# Shaping a minibinder against an Arc family DNA-binding protein

The site on this target, an Arc family DNA-binding protein from Stenotrophomonas, poses a mixed chemical problem. Its helices present hydrophobic side chains flanked by charges of both signs, while an adjoining loop exposes leucine and tryptophan beside polar backbone groups. A binder must cover the nonpolar surface without stranding the polar groups that it shields from water.

Target sequence: MAKKTETRPATASINPFGLRMQPELRERLEASAALSGRSLNAEIVQRLEASFGHNKRTAFELLRRTIEVVTSTEASLQRMRSDIESYQSGDKAPLAWLTAPGQPQEDKKVLDAARQVLDLIEKDLVKARSFVPVLIEATKSGGPVPEEIYSFLAQA

Starting binder, 64 residues: MSKKTYTKIYDILLDFYKIDPKSISKKEAKEIKKKLKKMVKKNGPPSAMSIFVDYIIKKRKLNK

Here is the predicted structure of the unmutated complex.
Amino acid sequence: MAKKTETRPATASINPFGLRMQPELRERLEASAALSGRSLNAEIVQRLEASFGHNKRTAFELLRRTIEVVTSTEASLQRMRSDIESYQSGDKAPLAWLTAPGQPQEDKKVLDAARQVLDLIEKDLVKARSFVPVLIEATKSGGPVPEEIYSFLAQA
Amino acid sequence: MSKKTYTKIYDILLDFYKIDPKSISKKEAKEIKKKLKKMVKKNGPPSAMSIFVDYIIKKRKLNK
Repeated sequence: MAKKTETRPATASINPFGLRMQPELRERLEASAALSGRSLNAEIVQRLEASFGHNKRTAFELLRRTIEVVTSTEASLQRMRSDIESYQSGDKAPLAWLTAPGQPQEDKKVLDAARQVLDLIEKDLVKARSFVPVLIEATKSGGPVPEEIYSFLAQA
Repeated sequence: MSKKTYTKIYDILLDFYKIDPKSISKKEAKEIKKKLKKMVKKNGPPSAMSIFVDYIIKKRKLNK
């Protein structure tokens, strides 16, 4: 009594639709199906289903990387904002990531530059955060991940 | 940080130190941005910016 394989009903029980493909791709699929002992239809369906599983794993890895970027950026911004507050409240702590000993420093110029830097980093953070729900959904569904996310993570 | 953000921060720092962008060769600018990117990936933005500030001051000898 064997079983374990019914996500694939007989083709007569499912309405077909047409799929055009290049002849060499069809030949590759036919050869692969012959080697595996499956029909052409079964070979194609298996490859399409595997693609969704691969997409889920890929989306999960991108989600993990995105969360790492979000978390590390949030920590950096918190520290940088605290540094600005310390700089404004007194003369004890120079703003080390922007100023250097022995260089002229007007407080207004320092604060303006520091806020411009924070604004730029915060815009990147907002963008990275916006990717999280998209990646959660792709991890669940196996749906495609927008190219913008790949581009962002490659540069980050 | 995106590449666009690195470039904008680089420009802000040059302006802050009154360094003419044209006084920096394309080779030197590329090296500085590459170092910034590596350090941001490894240590986060504040550490990378401190290294950038040190590099600019040392390279330009602004106190000289």

All structures here are predicted, and every effect on binding is computed from them rather than measured.

Initially, the binder's first helix lies across target Val117, Leu120 and Ile121, and its third meets target Met80, Trp97 and Leu98. Each design mutates the incumbent, the best binder so far, and its mutations are carried forward only if it becomes the new incumbent. Below, residues numbered up to 64 are the binder's, and higher numbers are the target's.

## Design 1

Bearing the Ile57 to Val mutation, the binder is predicted to bind much more strongly, and it becomes the incumbent. Ile57, in the third helix, only grazes target Ala100 and Gln103, whereas valine settles against Gln103. The shorter side chain may fit this loop more easily, though so modest a contact change hardly explains the size of the gain.

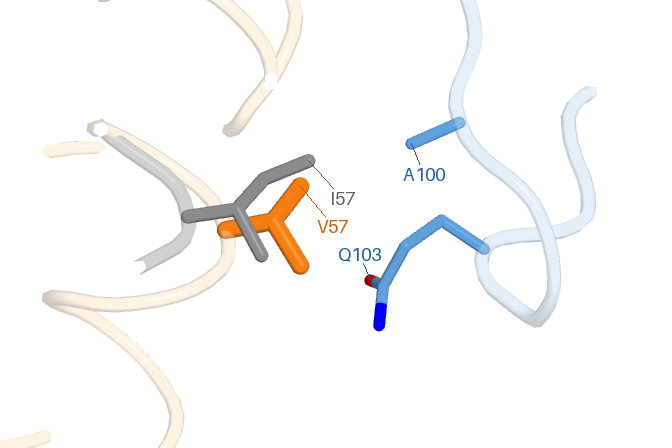
Ile57 to Val beside target Ala100 and Gln103, with the old side chain gray, the new one orange and target residues blue. Each close-up shows one of several predicted models, with close polar atoms joined by dashes; some don't hold up in repeat predictions, and the text doesn't count them.

## Design 2

With Thr5 to Ser, Met49 to Phe and Ser50 to Asp, predicted affinity sinks far below the incumbent's. No reliable pose emerges, so only the old contacts offer clues. Thr5 touches target Leu120 and hydrogen-bonds to Asp124, Met49 rests on Trp97 and Val117, and Ser50 bonds to the Ala96 backbone. A rigid ring may not fit where methionine does, and aspartate cannot donate serine's hydrogen bond, but no single cause is isolated.

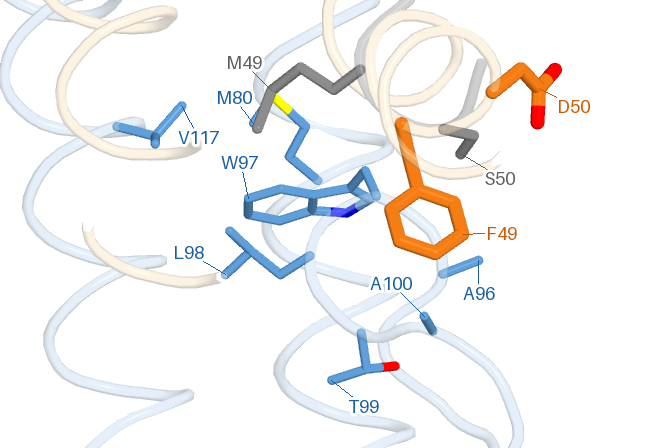
Met49 to Phe and Ser50 to Asp, with target Ala96, Trp97 and Val117.

## Design 3

Thr5 to Tyr, Ile12 to Trp and Met49 to Lys give a complex predicted to be far looser than the incumbent's. Its geometry is uncertain. Ile12 and Met49 originally share target Val117, so bulk at one position and charge at the other could disrupt this hydrophobic patch. Tyrosine may also be too long to reproduce Thr5's bond to Asp124.

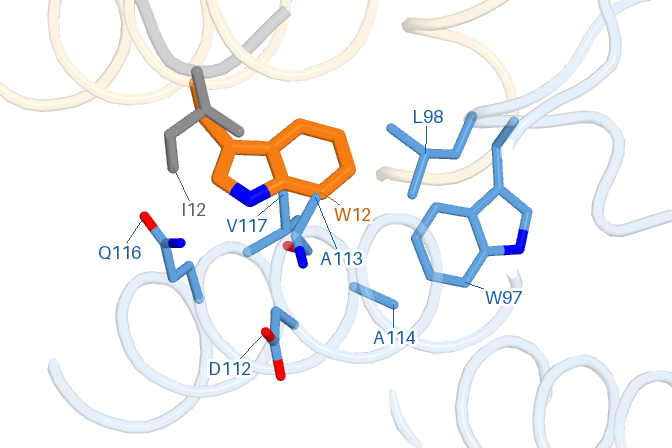
Ile12 to Trp, overlaid on the earlier design's pose, near target Ala113, Gln116 and Val117.

## Design 4

Following Phe16 to Leu, the binder is expected to bind about as tightly as the incumbent. At this end of the first helix, leucine gives up target Val110 and Ala113 but reaches Leu98 and hydrogen-bonds through its backbone to Gln105. Binder Ile12 picks up Ala113, so gains and losses plausibly cancel.

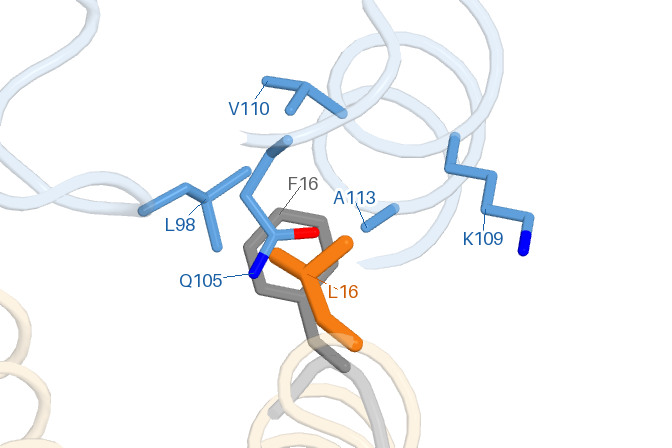
Phe16 to Leu among target Leu98, Gln105, Lys109, Val110 and Ala113.

## Design 5

For Ser2 to Thr, Phe16 to Leu and Tyr17 to His, we would expect stronger binding, and this design becomes the incumbent. Near the amino terminus, Thr2 keeps serine's hydrogen bonds to target Asp124 and adds packing against Asp124, Phe152 and Gln155. Leu16 again reaches Leu98, while His17 retains the bond to the Leu98 backbone but releases Ala100 and Gln103. Since Leu16 alone is neutral, the gain presumably needs at least one of the other mutations.

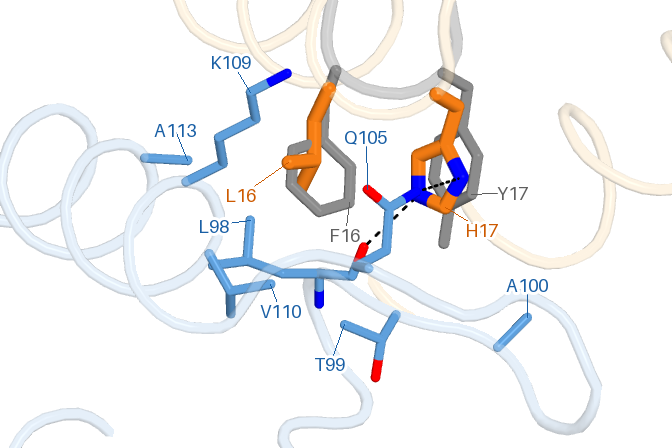
Phe16 to Leu and Tyr17 to His, with target Leu98, Ala100, Gln105 and Lys109.

## Design 6

Bearing Lys41 to Ile and Ser47 to Gln, the binder has essentially unchanged predicted strength. Isoleucine in the second helix touches target Ala156, as lysine does. Gln47 loses serine's hydrogen bond to Arg79, perhaps offset by a new one from binder Tyr6 to the Gln155 backbone.

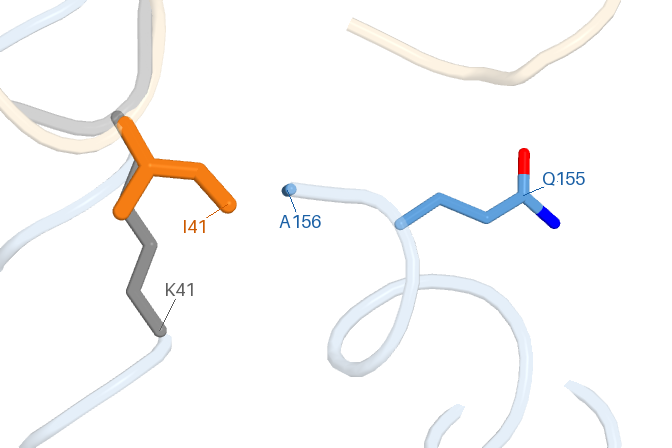
Lys41 to Ile beside target Gln155 and Ala156.

## Design 7

With Thr5 to Ser, Tyr6 to Phe and His17 to Phe, computed affinity stays about level with the incumbent's. Ser5 leaves target Leu120 but keeps the bond to Asp124, and Phe6 loses only a marginal contact with Gln155. Phe17 exchanges the bond to the Leu98 backbone for packing against Leu98, Thr99 and Gln103, which may compensate for reduced coverage of Ile121 elsewhere.

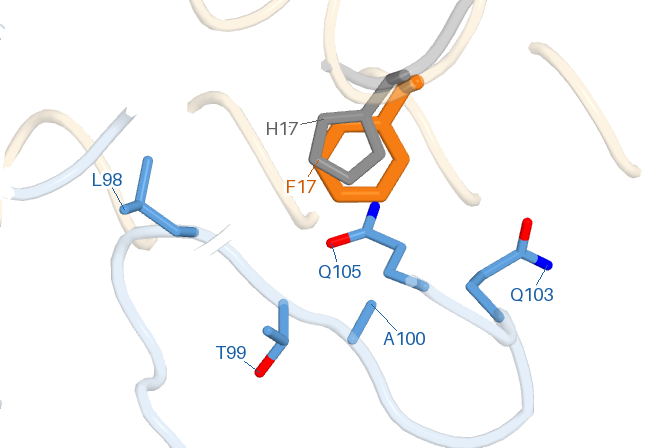
His17 to Phe near target Leu98, Thr99 and Gln103.

## Design 8

Leu16 to Ile and Pro45 to Asn give a looser predicted complex than the incumbent's. Ile16 loses target Leu98 and Val110. At the start of the third helix, Asn45 keeps proline's contact with Ser76 but loses Ile121, a poor partner for a polar amide. Either loss of nonpolar contact could matter.

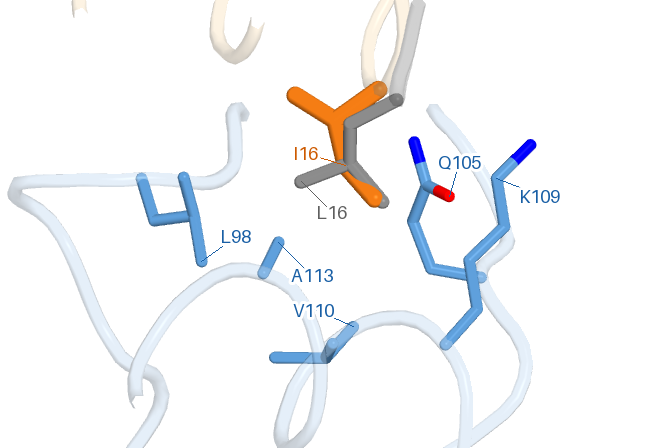
Leu16 to Ile with target Leu98, Gln105, Lys109 and Val110.

## Design 9

Following Thr5 to Val, Val57 to Ile and Arg60 to Gln, the binder is predicted to bind far less tightly. Val5 still touches target Leu120 but has no hydroxyl for Asp124, and the shorter Gln60 loses arginine's hydrogen bond to Gln103. Ile57 keeps valine's partners, Ala100 and Gln103, yet reverses the favorable first mutation. All three may contribute.

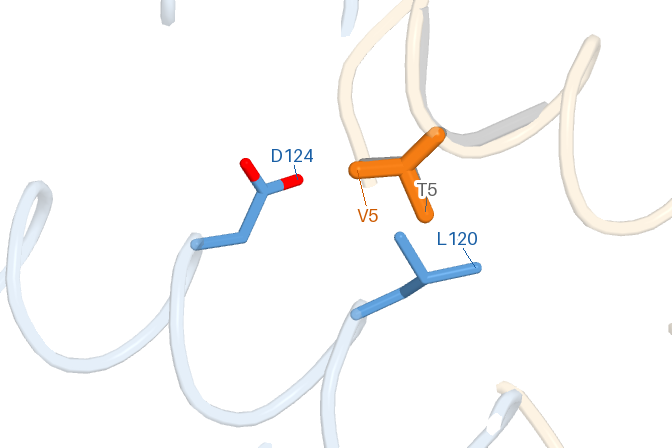
Thr5 to Val beside target Leu120 and Asp124.

## Design 10

For Thr2 to Ser and Lys18 to Asp, we would expect binding on par with the incumbent's. Ser2 preserves the hydrogen bonds to target Asp124 but sheds threonine's packing. In the loop after the first helix, Asp18 forms a salt bridge with Lys109, where lysine has no stable partner. The effects may offset each other, or both may be small.

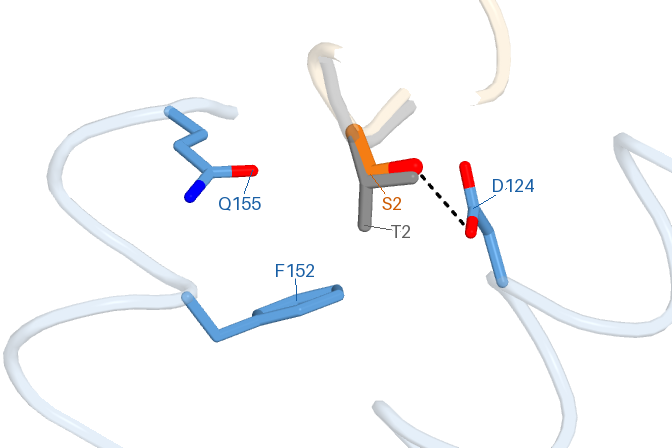
Thr2 to Ser with target Asp124, Phe152 and Gln155.

## Design 11

Bearing Tyr6 to Phe and Lys33 to Arg, the binder is modelled to bind with much the same strength. Removing the tyrosine hydroxyl ends a glancing contact with target Gln155, and neither residue at position 33, in the second helix, engages the target consistently. Both positions appear peripheral.

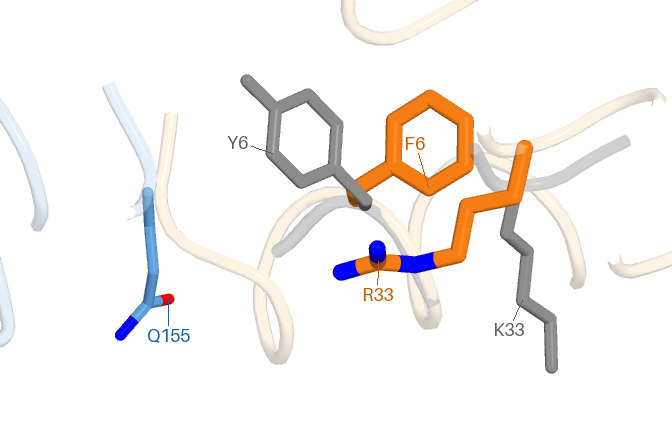
Tyr6 to Phe and Lys33 to Arg, with target Gln155.

## Design 12

With Leu16 to Tyr and Arg60 to Trp, predicted affinity remains close to the incumbent's. Tyr16 keeps target Leu98, Lys109 and Val110 while trading Gln105 for Thr99, and Trp60 loses the bond to Gln103. New packing of binder His17 against Thr99 and Ala100 may make up the difference.

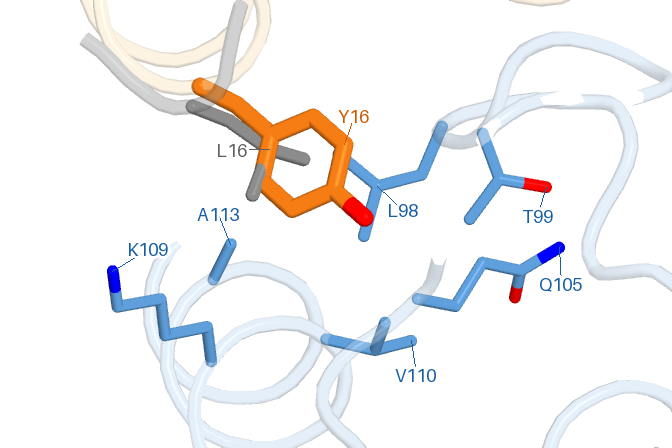
Leu16 to Tyr among target Leu98, Thr99, Lys109 and Val110.

## Design 13

Lys8 to Glu and His17 to Gln give a complex computed to be far looser than the incumbent's. The binder cannot be placed with confidence. In the incumbent, Lys8 lies against target Leu120 and His17 bonds to the Leu98 backbone. Glutamate offers less hydrocarbon and reverses the charge, while flexible glutamine may hold the loop less well, but both explanations are conjectural.

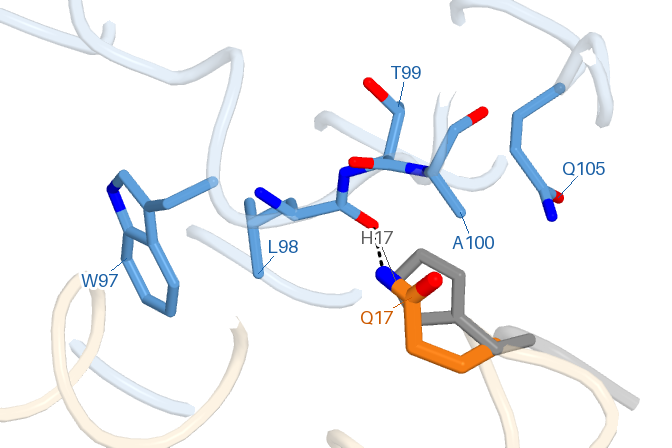
His17 to Gln near target Leu98, Thr99 and Ala100.

## Design 14

Following Leu16 to Ile alone, the binder is expected to bind about as tightly as the incumbent. Isoleucine loses target Leu98 but retains Lys109, Val110 and its backbone bond to Gln105. This tolerance points to Asn45, alone or combined with Ile16, as the liability in design 8.

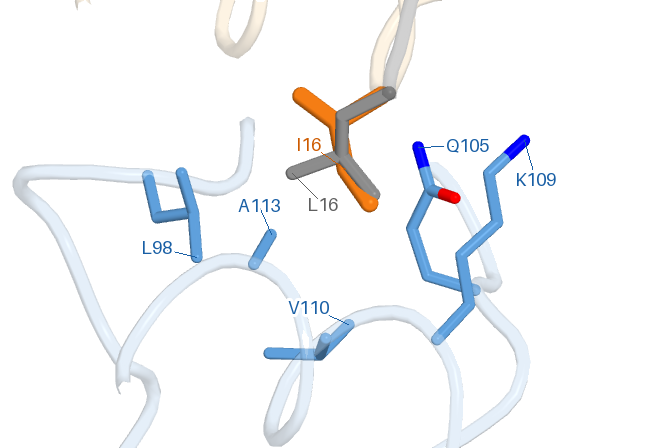
Leu16 to Ile beside target Leu98, Gln105, Lys109 and Val110.

## Design 15

For Thr2 to Lys and His17 to Phe, we would expect much weaker binding than the incumbent's. Lys2 gains a salt bridge with target Asp124 but leaves Gln155. Phe17 cannot bond to the Leu98 backbone and lies against Thr99, Ala100 and Gln105, while binder Leu13 also loses Leu98. Because Phe17 is tolerated in design 7, where it touches Leu98, the loss may reflect how this combination sits on the loop.

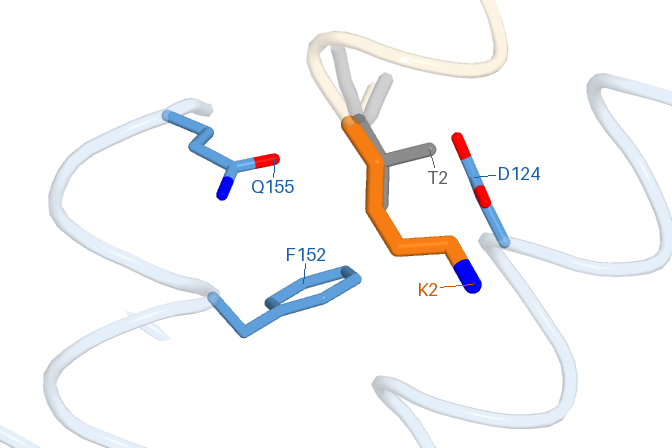
Thr2 to Lys with target Asp124, Phe152 and Gln155.

## Design 16

Bearing Pro45 to Ile and Ile51 to Lys, the binder is predicted to bind more strongly, and it becomes the incumbent. Ile45 retains target Ser76 and Ile121, adds Met80, and hydrogen-bonds to Ser76 through its backbone, possibly using the amide hydrogen that proline lacks. Position 51 has no persistent target contact before or after. Ile45 is therefore the likelier cause, although it is not tested alone.

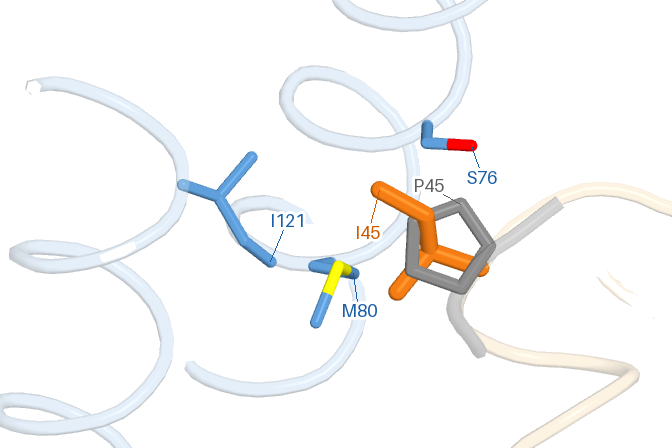
Pro45 to Ile among target Ser76, Met80 and Ile121.

## Design 17

The Ser47 to Asp design's predicted affinity stays about level with the incumbent's. Early in the third helix, a hydrogen bond to target Arg79 becomes a salt bridge. The added attraction may be spent on stripping water from the charges.

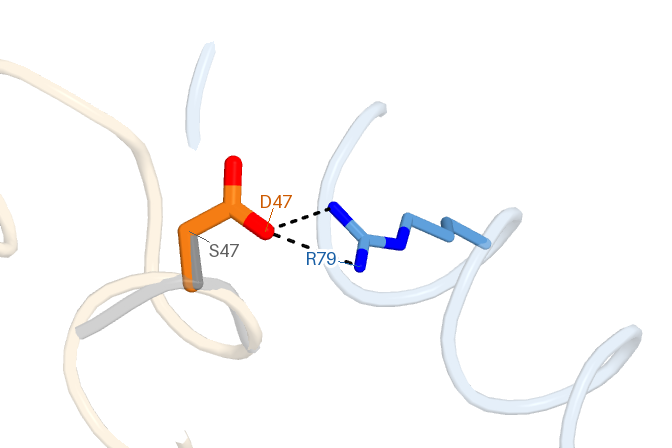
Ser47 to Asp beside target Arg79.

## Design 18

Thr2 to Lys, Leu16 to Phe and Pro46 to Gly leave predicted binding hard to distinguish from the incumbent's. Lys2 adds a salt bridge with target Asp124, and Phe16 gains Thr99, Val110 and Ala113 while losing Lys109 and the bond to Gln105. Gly46 surrenders most of proline's packing against Ser76, Arg79, Met80 and Trp97, a cost the other mutations may mask. Lys2 thus seems not to be harmful in every setting.

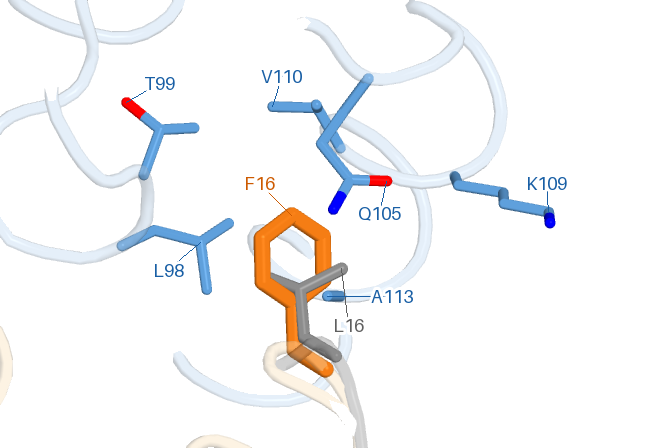
Leu16 to Phe with target Leu98, Thr99, Val110 and Ala113.

## What the target asks of a binder

The best binder overall is design 16, predicted to bind far more strongly than the start. It carries Ser2 to Thr, Phe16 to Leu, Tyr17 to His, Pro45 to Ile, Ile51 to Lys and Ile57 to Val.

Final sequence: MTKKTYTKIYDILLDLHKIDPKSISKKEAKEIKKKLKKMVKKNGIPSAMSKFVDYIVKKRKLNK

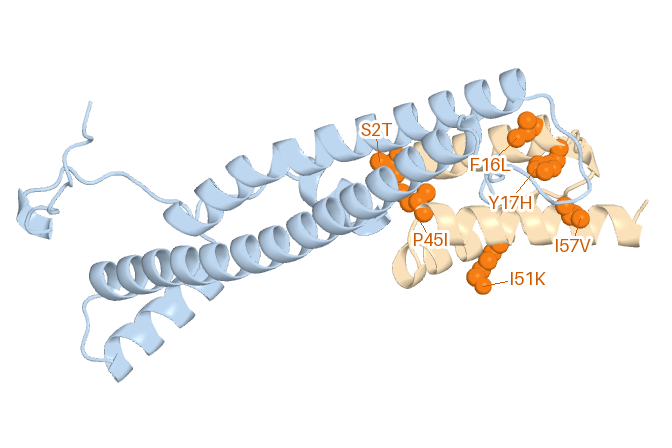
The final complex, with the target pale blue, the binder pale orange and side chains that differ from the start as orange spheres.

The predictions favor a nonpolar center, with binder Ile9, Ile12 and Met49 around target Val117, Leu13 and Val53 against Leu98, and Ile45 spanning Met80 and Ile121. At position 57, valine is preferred to isoleucine. Position 16 is more forgiving, accepting aliphatic or aromatic side chains.

Around this center, the favored binder offers small hydroxyl-bearing residues at positions 2 and 5, facing target Asp124, and a residue at 17, such as histidine, that stays engaged with Leu98. Designs that add salt bridges to Arg79, Lys109 or Asp124 bring no net predicted gain. Although the evidence comes from combined mutations, the predictions argue against extra bulk at 12, a ring or charge at 49, acidic residues at 8 or 50, asparagine at 45, and losing the small hydroxyl side chain at 5.